Variants of a minibinder against a YbaB/EbfC protein

The target was a nucleoid-associated protein of the YbaB/EbfC family, from Glycomyces. Its binding site combined an exposed strand with a neighbouring, largely hydrophobic helical surface.

Target sequence: MDQDPTADMQRKAGEIQRLAAEAEGEAVSEDGAVRVVTGAGGNVKVLDLRMNAFTMSGVELGEAIVETIRAAEHRVQADLSAEMSRIMGLPFDDDAFSGGMPRIDPDTEV

Starting minibinder, 71 residues: SPLLSPEGMERLFRRRLRELLLRIVEKIFGEDDDVQVPGVPIITNIDALLSKEQKRRYKRDISANITRALQ

Structure prediction before any mutation:
Amino acid sequence: MDQDPTADMQRKAGEIQRLAAEAEGEAVSEDGAVRVVTGAGGNVKVLDLRMNAFTMSGVELGEAIVETIRAAEHRVQADLSAEMSRIMGLPFDDDAFSGGMPRIDPDTEV
Amino acid sequence: SPLLSPEGMERLFRRRLRELLLRIVEKIFGEDDDVQVPGVPIITNIDALLSKEQKRRYKRDISANITRALQ
Repeated sequence: MDQDPTADMQRKAGEIQRLAAEAEGEAVSEDGAVRVVTGAGGNVKVLDLRMNAFTMSGVELGEAIVETIRAAEHRVQADLSAEMSRIMGLPFDDDAFSGGMPRIDPDTEV
Repeated sequence: SPLLSPEGMERLFRRRLRELLLRIVEKIFGEDDDVQVPGVPIITNIDALLSKEQKRRYKRDISANITRALQ
């Protein structure tokens, strides 16, 4: 197949953009009181405060909400990063954008 | 001038997240039905659990914590 590097890169970028648009990260606080879903951009998509959330003080619940949002954001970013590495790691062609599959032995002259 | 410095961008991000979260807290615990949080479905059964007074106390305490955590 006569693939040029620009077309291959655009295909991979399109796949990554689609994955990023669909990606969600979910986190749940201790005891399941707070559930958060975020998208790849860190936007909050769902905030679910369950019955046992109100056994906490307001300070504790506020801490749980912020912490759970950060955990969900971390989860979606980690998952997306892993998927991007998989997509970019398929070819080993130096002329194409192949991500982290480098020539490992860049010995200078020794 | 550092209008677009990494530190300035981080402060802008924290400010926007703080503003979003405070609006969410107002929507959940407040008495004002006019508060809108577009694009964020909020799932809770708070009216079955909390009196009006408890909701005001939670709103105050959570809002203060969010403000401090995202300065």

At the start, the binder's first helix lay against target Val44, Phe54 and Ile69. Its short strand paired with target Leu47 and Leu49, the following loop gathered around target Phe54, and its second helix ran from there to target Arg70. Each step made one or two swaps in the current lead, the best binder up to that point. All structures and changes in binding were computed, and none was measured.

Step 1. Asp61→Lys with Ile66→Val, both in the second helix, was a predicted regression from the starting design. Asp61 had rested on target Gly58, and Ile66 had grazed target Val66. The variant could not be placed reliably, so the charge reversal and the shorter side chain both remained possible causes. Neither swap was kept.

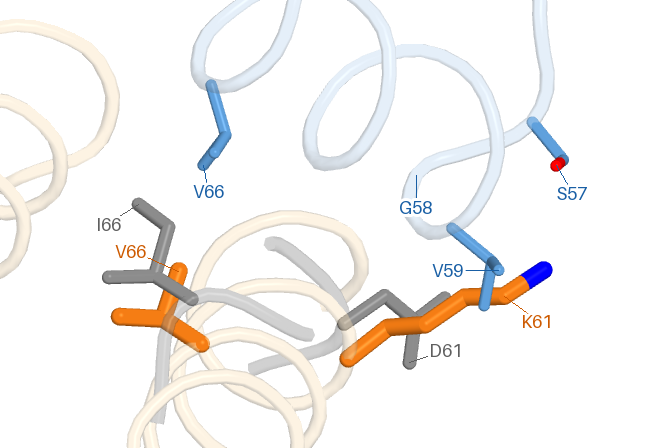
Asp61→Lys and Ile66→Val laid onto the earlier pose near target Gly58 and Val66, with old side chains gray, new ones orange and target residues blue. The close-ups each come from a single predicted structure, whose polar contacts are dashed; the text goes by what most predictions agree on, which may be fewer bonds.

Step 2. After Leu50→Trp and Tyr58→Leu, predicted binding to the target was reduced. Leu50, in the loop, had touched target Phe54. Tyr58, in the second helix, had covered target Phe54, Gly58 and Leu61 and hydrogen-bonded to the target backbone at Phe54 and Met56. No dependable pose emerged. Crowding by tryptophan or loss of the tyrosine ring could have been responsible, and both swaps were dropped.

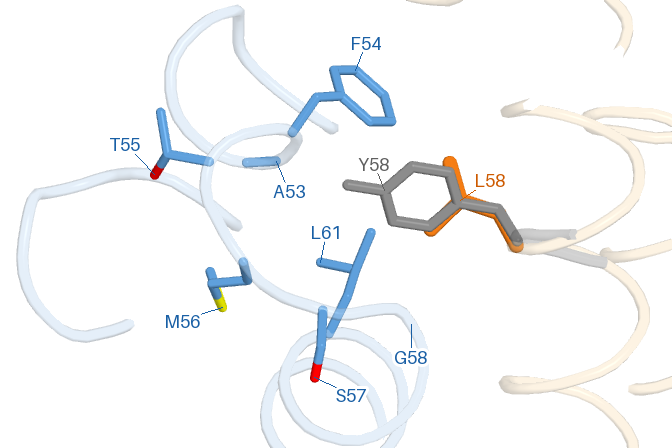
Tyr58→Leu laid onto the earlier pose near target Phe54, Met56 and Leu61.

Step 3. With Ile28→Val and Asp61→Ser, modelled binding worsened. Ile28, in the first helix, had only brushed target Leu47 and Leu49, while Asp61 had met target Gly58. The discarded variant had no clear placement. Both replacements of Asp61 had now accompanied a loss, but each came with another swap, leaving its importance unsettled.

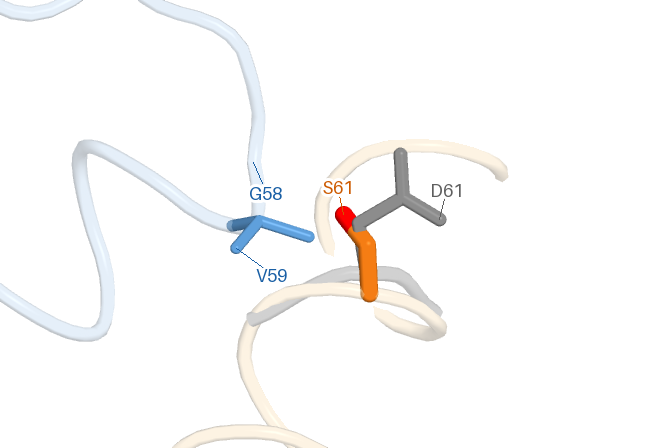
Asp61→Ser beside target Gly58 and Val59.

Step 4. Tyr58→Asn alone was a computed regression from the current lead, which remained the starting design. Asparagine can form hydrogen bonds, but lacks the reach and broad face that tyrosine had laid against target Phe54, Gly58 and Leu61. Lost packing was a plausible cause, although there was no reliable pose to confirm it.

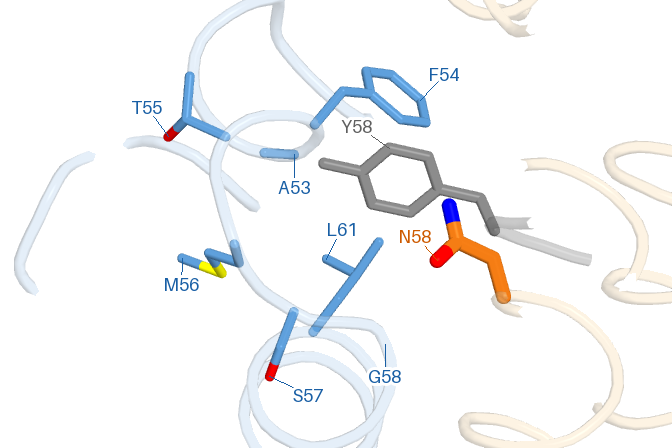
Tyr58→Asn beside target Phe54, Gly58 and Leu61.

Step 5. After Phe13→Arg and Leu21→Val in the first helix, predicted binding improved, and the variant became the current lead. Phe13 had skimmed target Glu73, and arginine found no lasting partner. Leu21 had pressed against target Ile69, whereas valine only brushed target Ile65 and Ile69. Elsewhere, binder Ile24 gained contact with target Leu47, and binder Ile66 with target Val66. The smaller valine may have let the helices settle closer, but neither swap was tested alone.

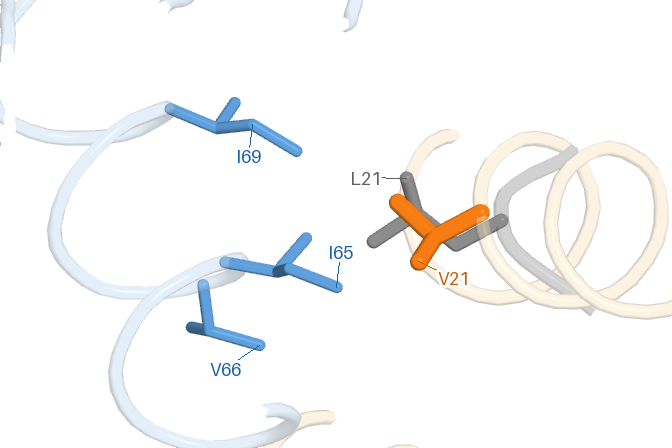
Leu21→Val beside target Ile65, Val66 and Ile69.

Step 6. With Leu20→Val and Phe29→Asp, computed binding worsened sharply, and the lead stood. In the first helix, Leu20 had leaned on target Val44 and Phe29 on target Phe54. The variant found no convincing pose. Shortening one hydrophobic contact and putting a charge into another could each have been costly.

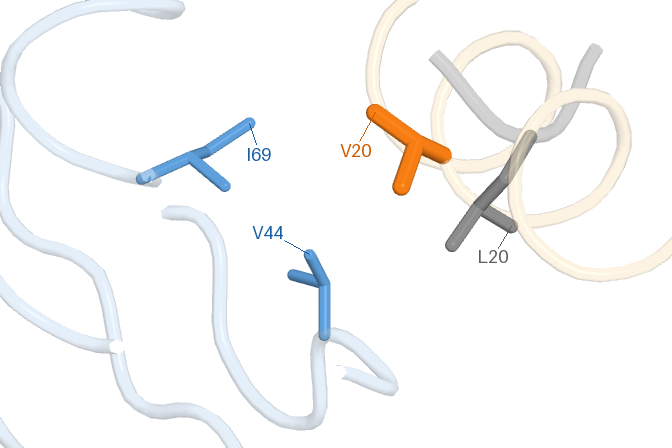
Leu20→Val beside target Val44 and Ile69.

Step 7. Val21→Asn was a large predicted regression from the current lead, so valine stayed. It had touched target Ile65 and Ile69 only lightly, yet with asparagine the binder could not be placed with confidence. A polar amide probably paid to shed its water against this hydrocarbon surface and received no hydrogen bonds in return.

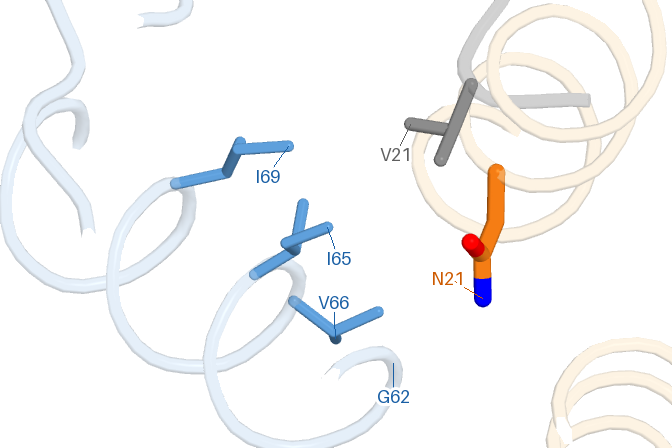
Val21→Asn beside target Gly62, Ile65, Val66 and Ile69.

Step 8. After Pro41→Glu in the binder's strand, predicted binding improved greatly, and the swap was carried forward. Proline had made glancing contact with target Lys45, Val46 and Leu47. Glutamate formed backbone hydrogen bonds with target Lys45 and Leu47, and binder Ile43 regained its backbone bond to target Leu49. Binder Val21 settled on target Ile65, while binder Ile66 left target Val66. Proline has no backbone NH to donate, so its removal probably let the strands pair more fully.

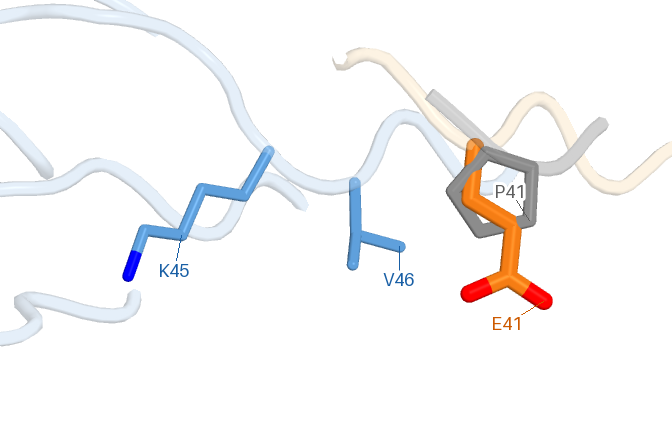
Pro41→Glu beside target Lys45 and Val46.

Step 9. With Arg13→Tyr and Asn65→Ala, modelled binding held. Where Arg13 had lacked a steady partner, tyrosine lay against target Glu73 and hydrogen-bonded to it. In the second helix, Asn65 had touched target Val59, and alanine also met target Gly62. That helix gained contacts with target Val66 and Arg70, while the first lost packing against target Ile65 and Leu47. Gains and losses may have cancelled, and the pair was not kept.

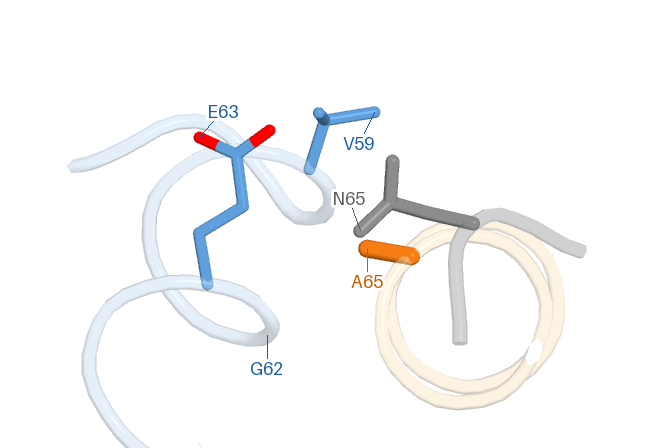
Asn65→Ala beside target Val59, Gly62 and Glu63.

Step 10. Arg16→Glu with Leu49→Gln brought no predicted change from the current lead, which stayed. Position 16, in the first helix, had no stable target contact with either charge. In the binder's loop, glutamine loosened the hold that leucine had had on target Met51 and Phe54. Binder Arg13 meanwhile gained a salt bridge to target Glu73 and a hydrogen bond to the backbone of target Gly42, perhaps offsetting that loss.

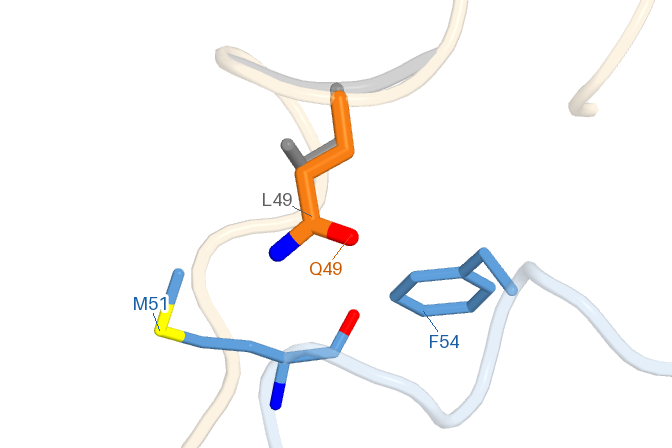
Leu49→Gln beside target Met51 and Phe54.

Step 11. After Glu10→Gln in the first helix, computed binding was essentially unchanged, and glutamate stayed. The neutral amide gave up a salt bridge with target Arg70, and binder Leu70 lost contact with target Val66. Surface salt bridges compete with water and often contribute little, which may have been the case here.

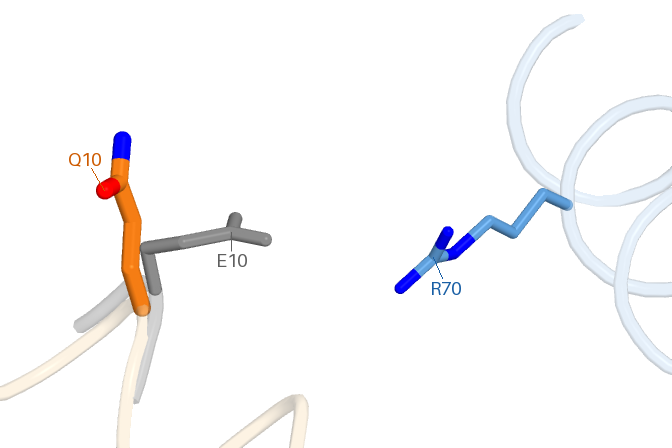
Glu10→Gln beside target Arg70.

Step 12. With Ile46→Ala and Asn65→Ala, predicted binding improved, and both swaps entered the lead. In the loop, Ala46 kept isoleucine's contact with target Phe54, while Ala65 reached target Gly62 as well as Val59. Binder Ile66 and Ala69 closed onto target Val66, and the Ala69 backbone hydrogen-bonded to target Arg70. Binder Val21 and Ile24 lost their packing against target Ile65 and Leu47. The same shifts had brought no net gain in step 9, so the contacts did not explain the difference, and neither alanine could take sole credit.

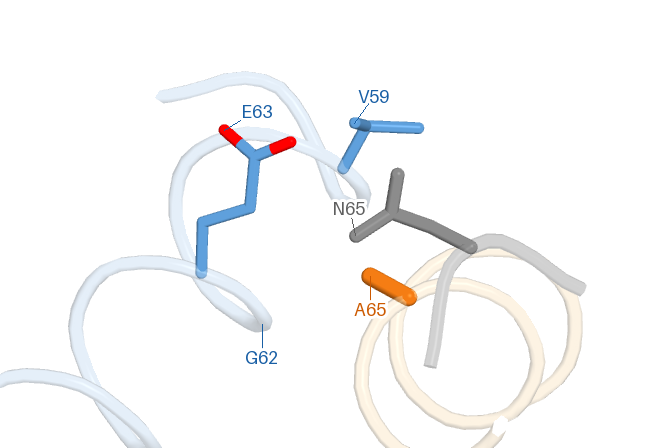
Asn65→Ala with target Val59, Gly62 and Glu63.

Step 13. Val40→Gln with Leu70→Ile was a modelled regression from the current lead and was dropped. In the loop before the strand, Val40 had nestled against target Val44, whereas glutamine hydrogen-bonded to that residue's backbone. Position 70, in the second helix, touched target Val66 either way. Trading hydrophobic contact for a polar bond seemed the likelier cost, although β-branched isoleucine also suits helices less well than leucine.

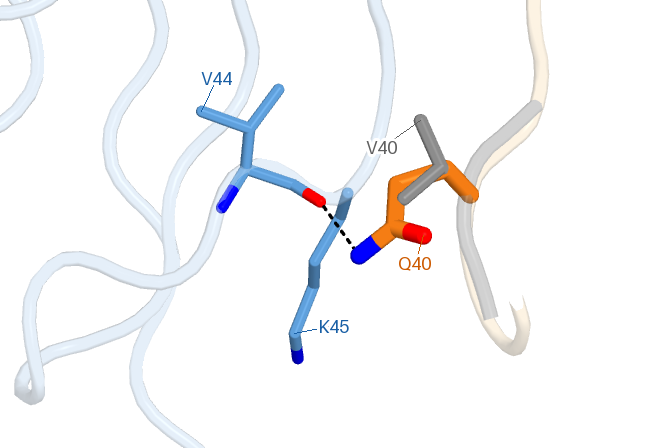
Val40→Gln beside target Val44 and Lys45.

Step 14. After Glu41→Lys and Thr44→Asp, predicted binding was about the same, and neither swap was kept. Lysine preserved the backbone bonds to target Lys45 and Leu47 despite the reversed charge. In the loop, Thr44 had grazed target Leu49 and Phe54, and aspartate grazed only the former, so there was apparently little to lose.

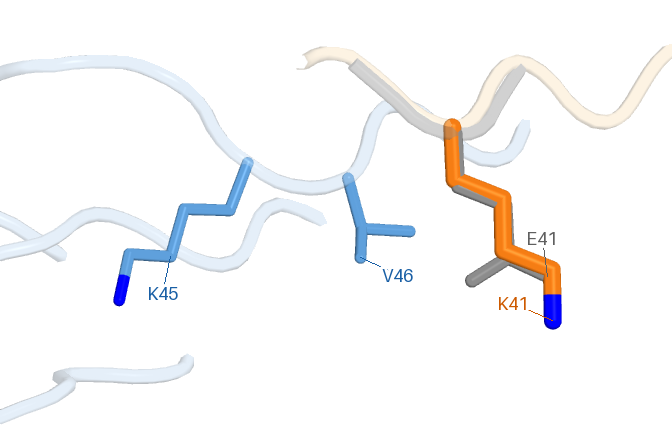
Glu41→Lys beside target Lys45 and Val46.

Step 15. With Tyr58→Phe, computed binding held, and the lead kept tyrosine. Removing the hydroxyl ended the hydrogen bonds to the backbone of target Phe54 and Met56, but the ring still covered target Phe54, Gly58 and Leu61. Set beside the earlier loss with asparagine, this suggested that the ring mattered more than the hydroxyl.

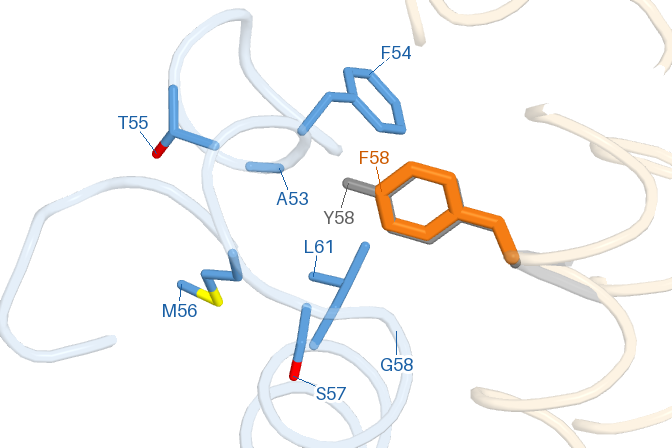
Tyr58→Phe beside target Phe54, Met56, Gly58 and Leu61.

Step 16. Ile43→Val in the strand gave no predicted change from the current lead and was not adopted. Both residues bonded through their backbone to target Leu47 and Leu49 and rested against target Asp48. Both are β-branched and suit strands, so the extra carbon appeared dispensable.

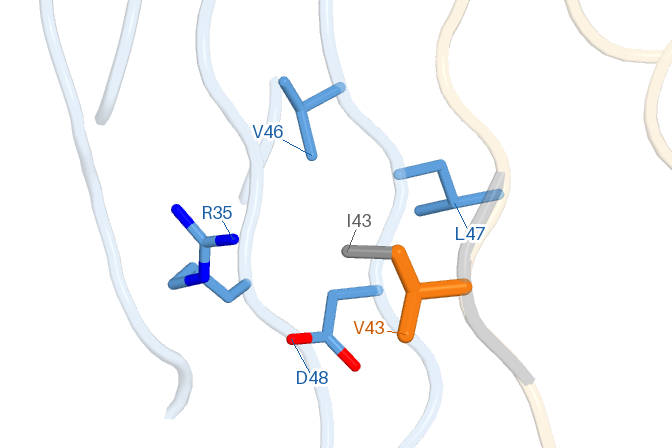
Ile43→Val beside target Arg35, Val46, Leu47 and Asp48.

Step 17. After Ile62→Ala in the second helix, modelled binding was roughly unchanged, and isoleucine stayed. It had lain across target Gly58, Leu61 and Gly62, while alanine only skimmed target Gly58, Val59 and Gly62. Binder Ile28 gained contact with target Leu49, and binder Phe29 with target Leu61, so neighbours may have made up for the missing bulk.

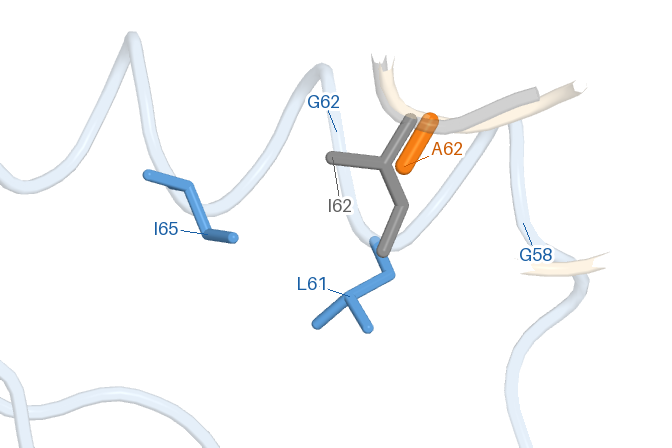
Ile62→Ala beside target Gly58, Leu61, Gly62 and Ile65.

Step 18. With Glu41→Phe, predicted binding held, and the lead was retained. The backbone bonds to target Lys45 and Leu47 persisted. Acidic, basic and aromatic residues had all supported this pairing, which suggested that the gain in step 8 came from removing proline.

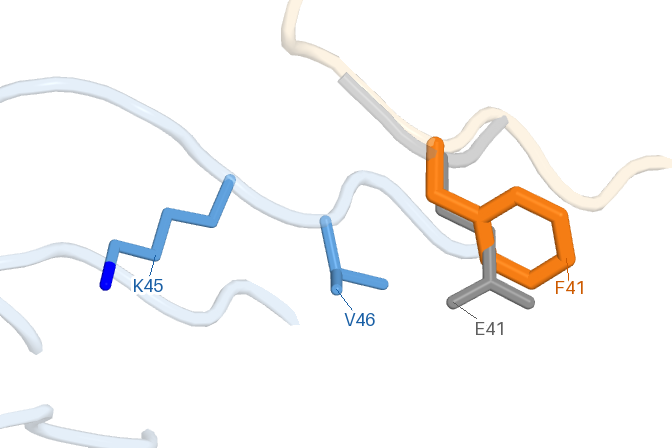
Glu41→Phe beside target Lys45 and Val46.

The best design overall came from step 12. It carried Phe13→Arg, Leu21→Val, Pro41→Glu, Ile46→Ala and Asn65→Ala, had a confidently modelled interface, and was predicted to bind far better than the start.

Final sequence: SPLLSPEGMERLRRRRLRELVLRIVEKIFGEDDDVQVPGVEIITNADALLSKEQKRRYKRDISAAITRALQ

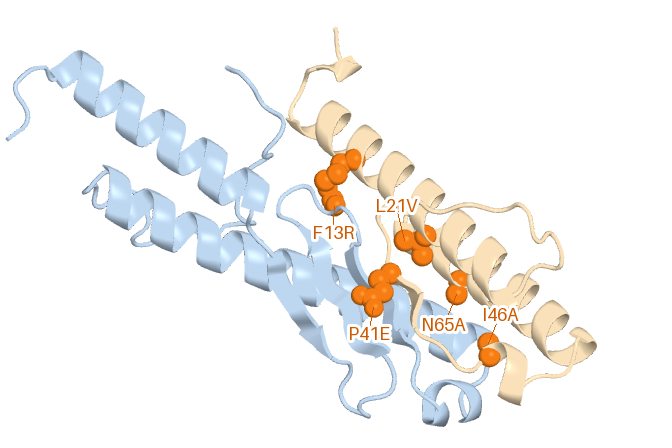
The final complex, with the target pale blue, the binder pale orange and side chains that differ from the start as orange spheres.

Against this target, the predictions favored a binder strand whose backbone at positions 41 and 43 paired with target Lys45, Leu47 and Leu49. Position 41 accepted glutamate, lysine or phenylalanine, and position 43 isoleucine or valine. They also favored an aromatic ring at binder position 58, joining binder Phe29 and a nonpolar loop around target Phe54, and a hydrophobic residue such as valine at position 21, facing target Ile65 and Ile69.

On the weaker evidence of paired swaps, the predictions favored alanines at binder positions 46 and 65, and keeping binder Leu20 and Val40 against target Val44. The clearest things to avoid were proline at position 41 and a small polar side chain such as asparagine at 21 or 58, with a charge at 29 also suspect. Individual side-chain hydrogen bonds and salt bridges appeared to matter less to predicted binding than backbone pairing and well-fitted hydrophobic contact.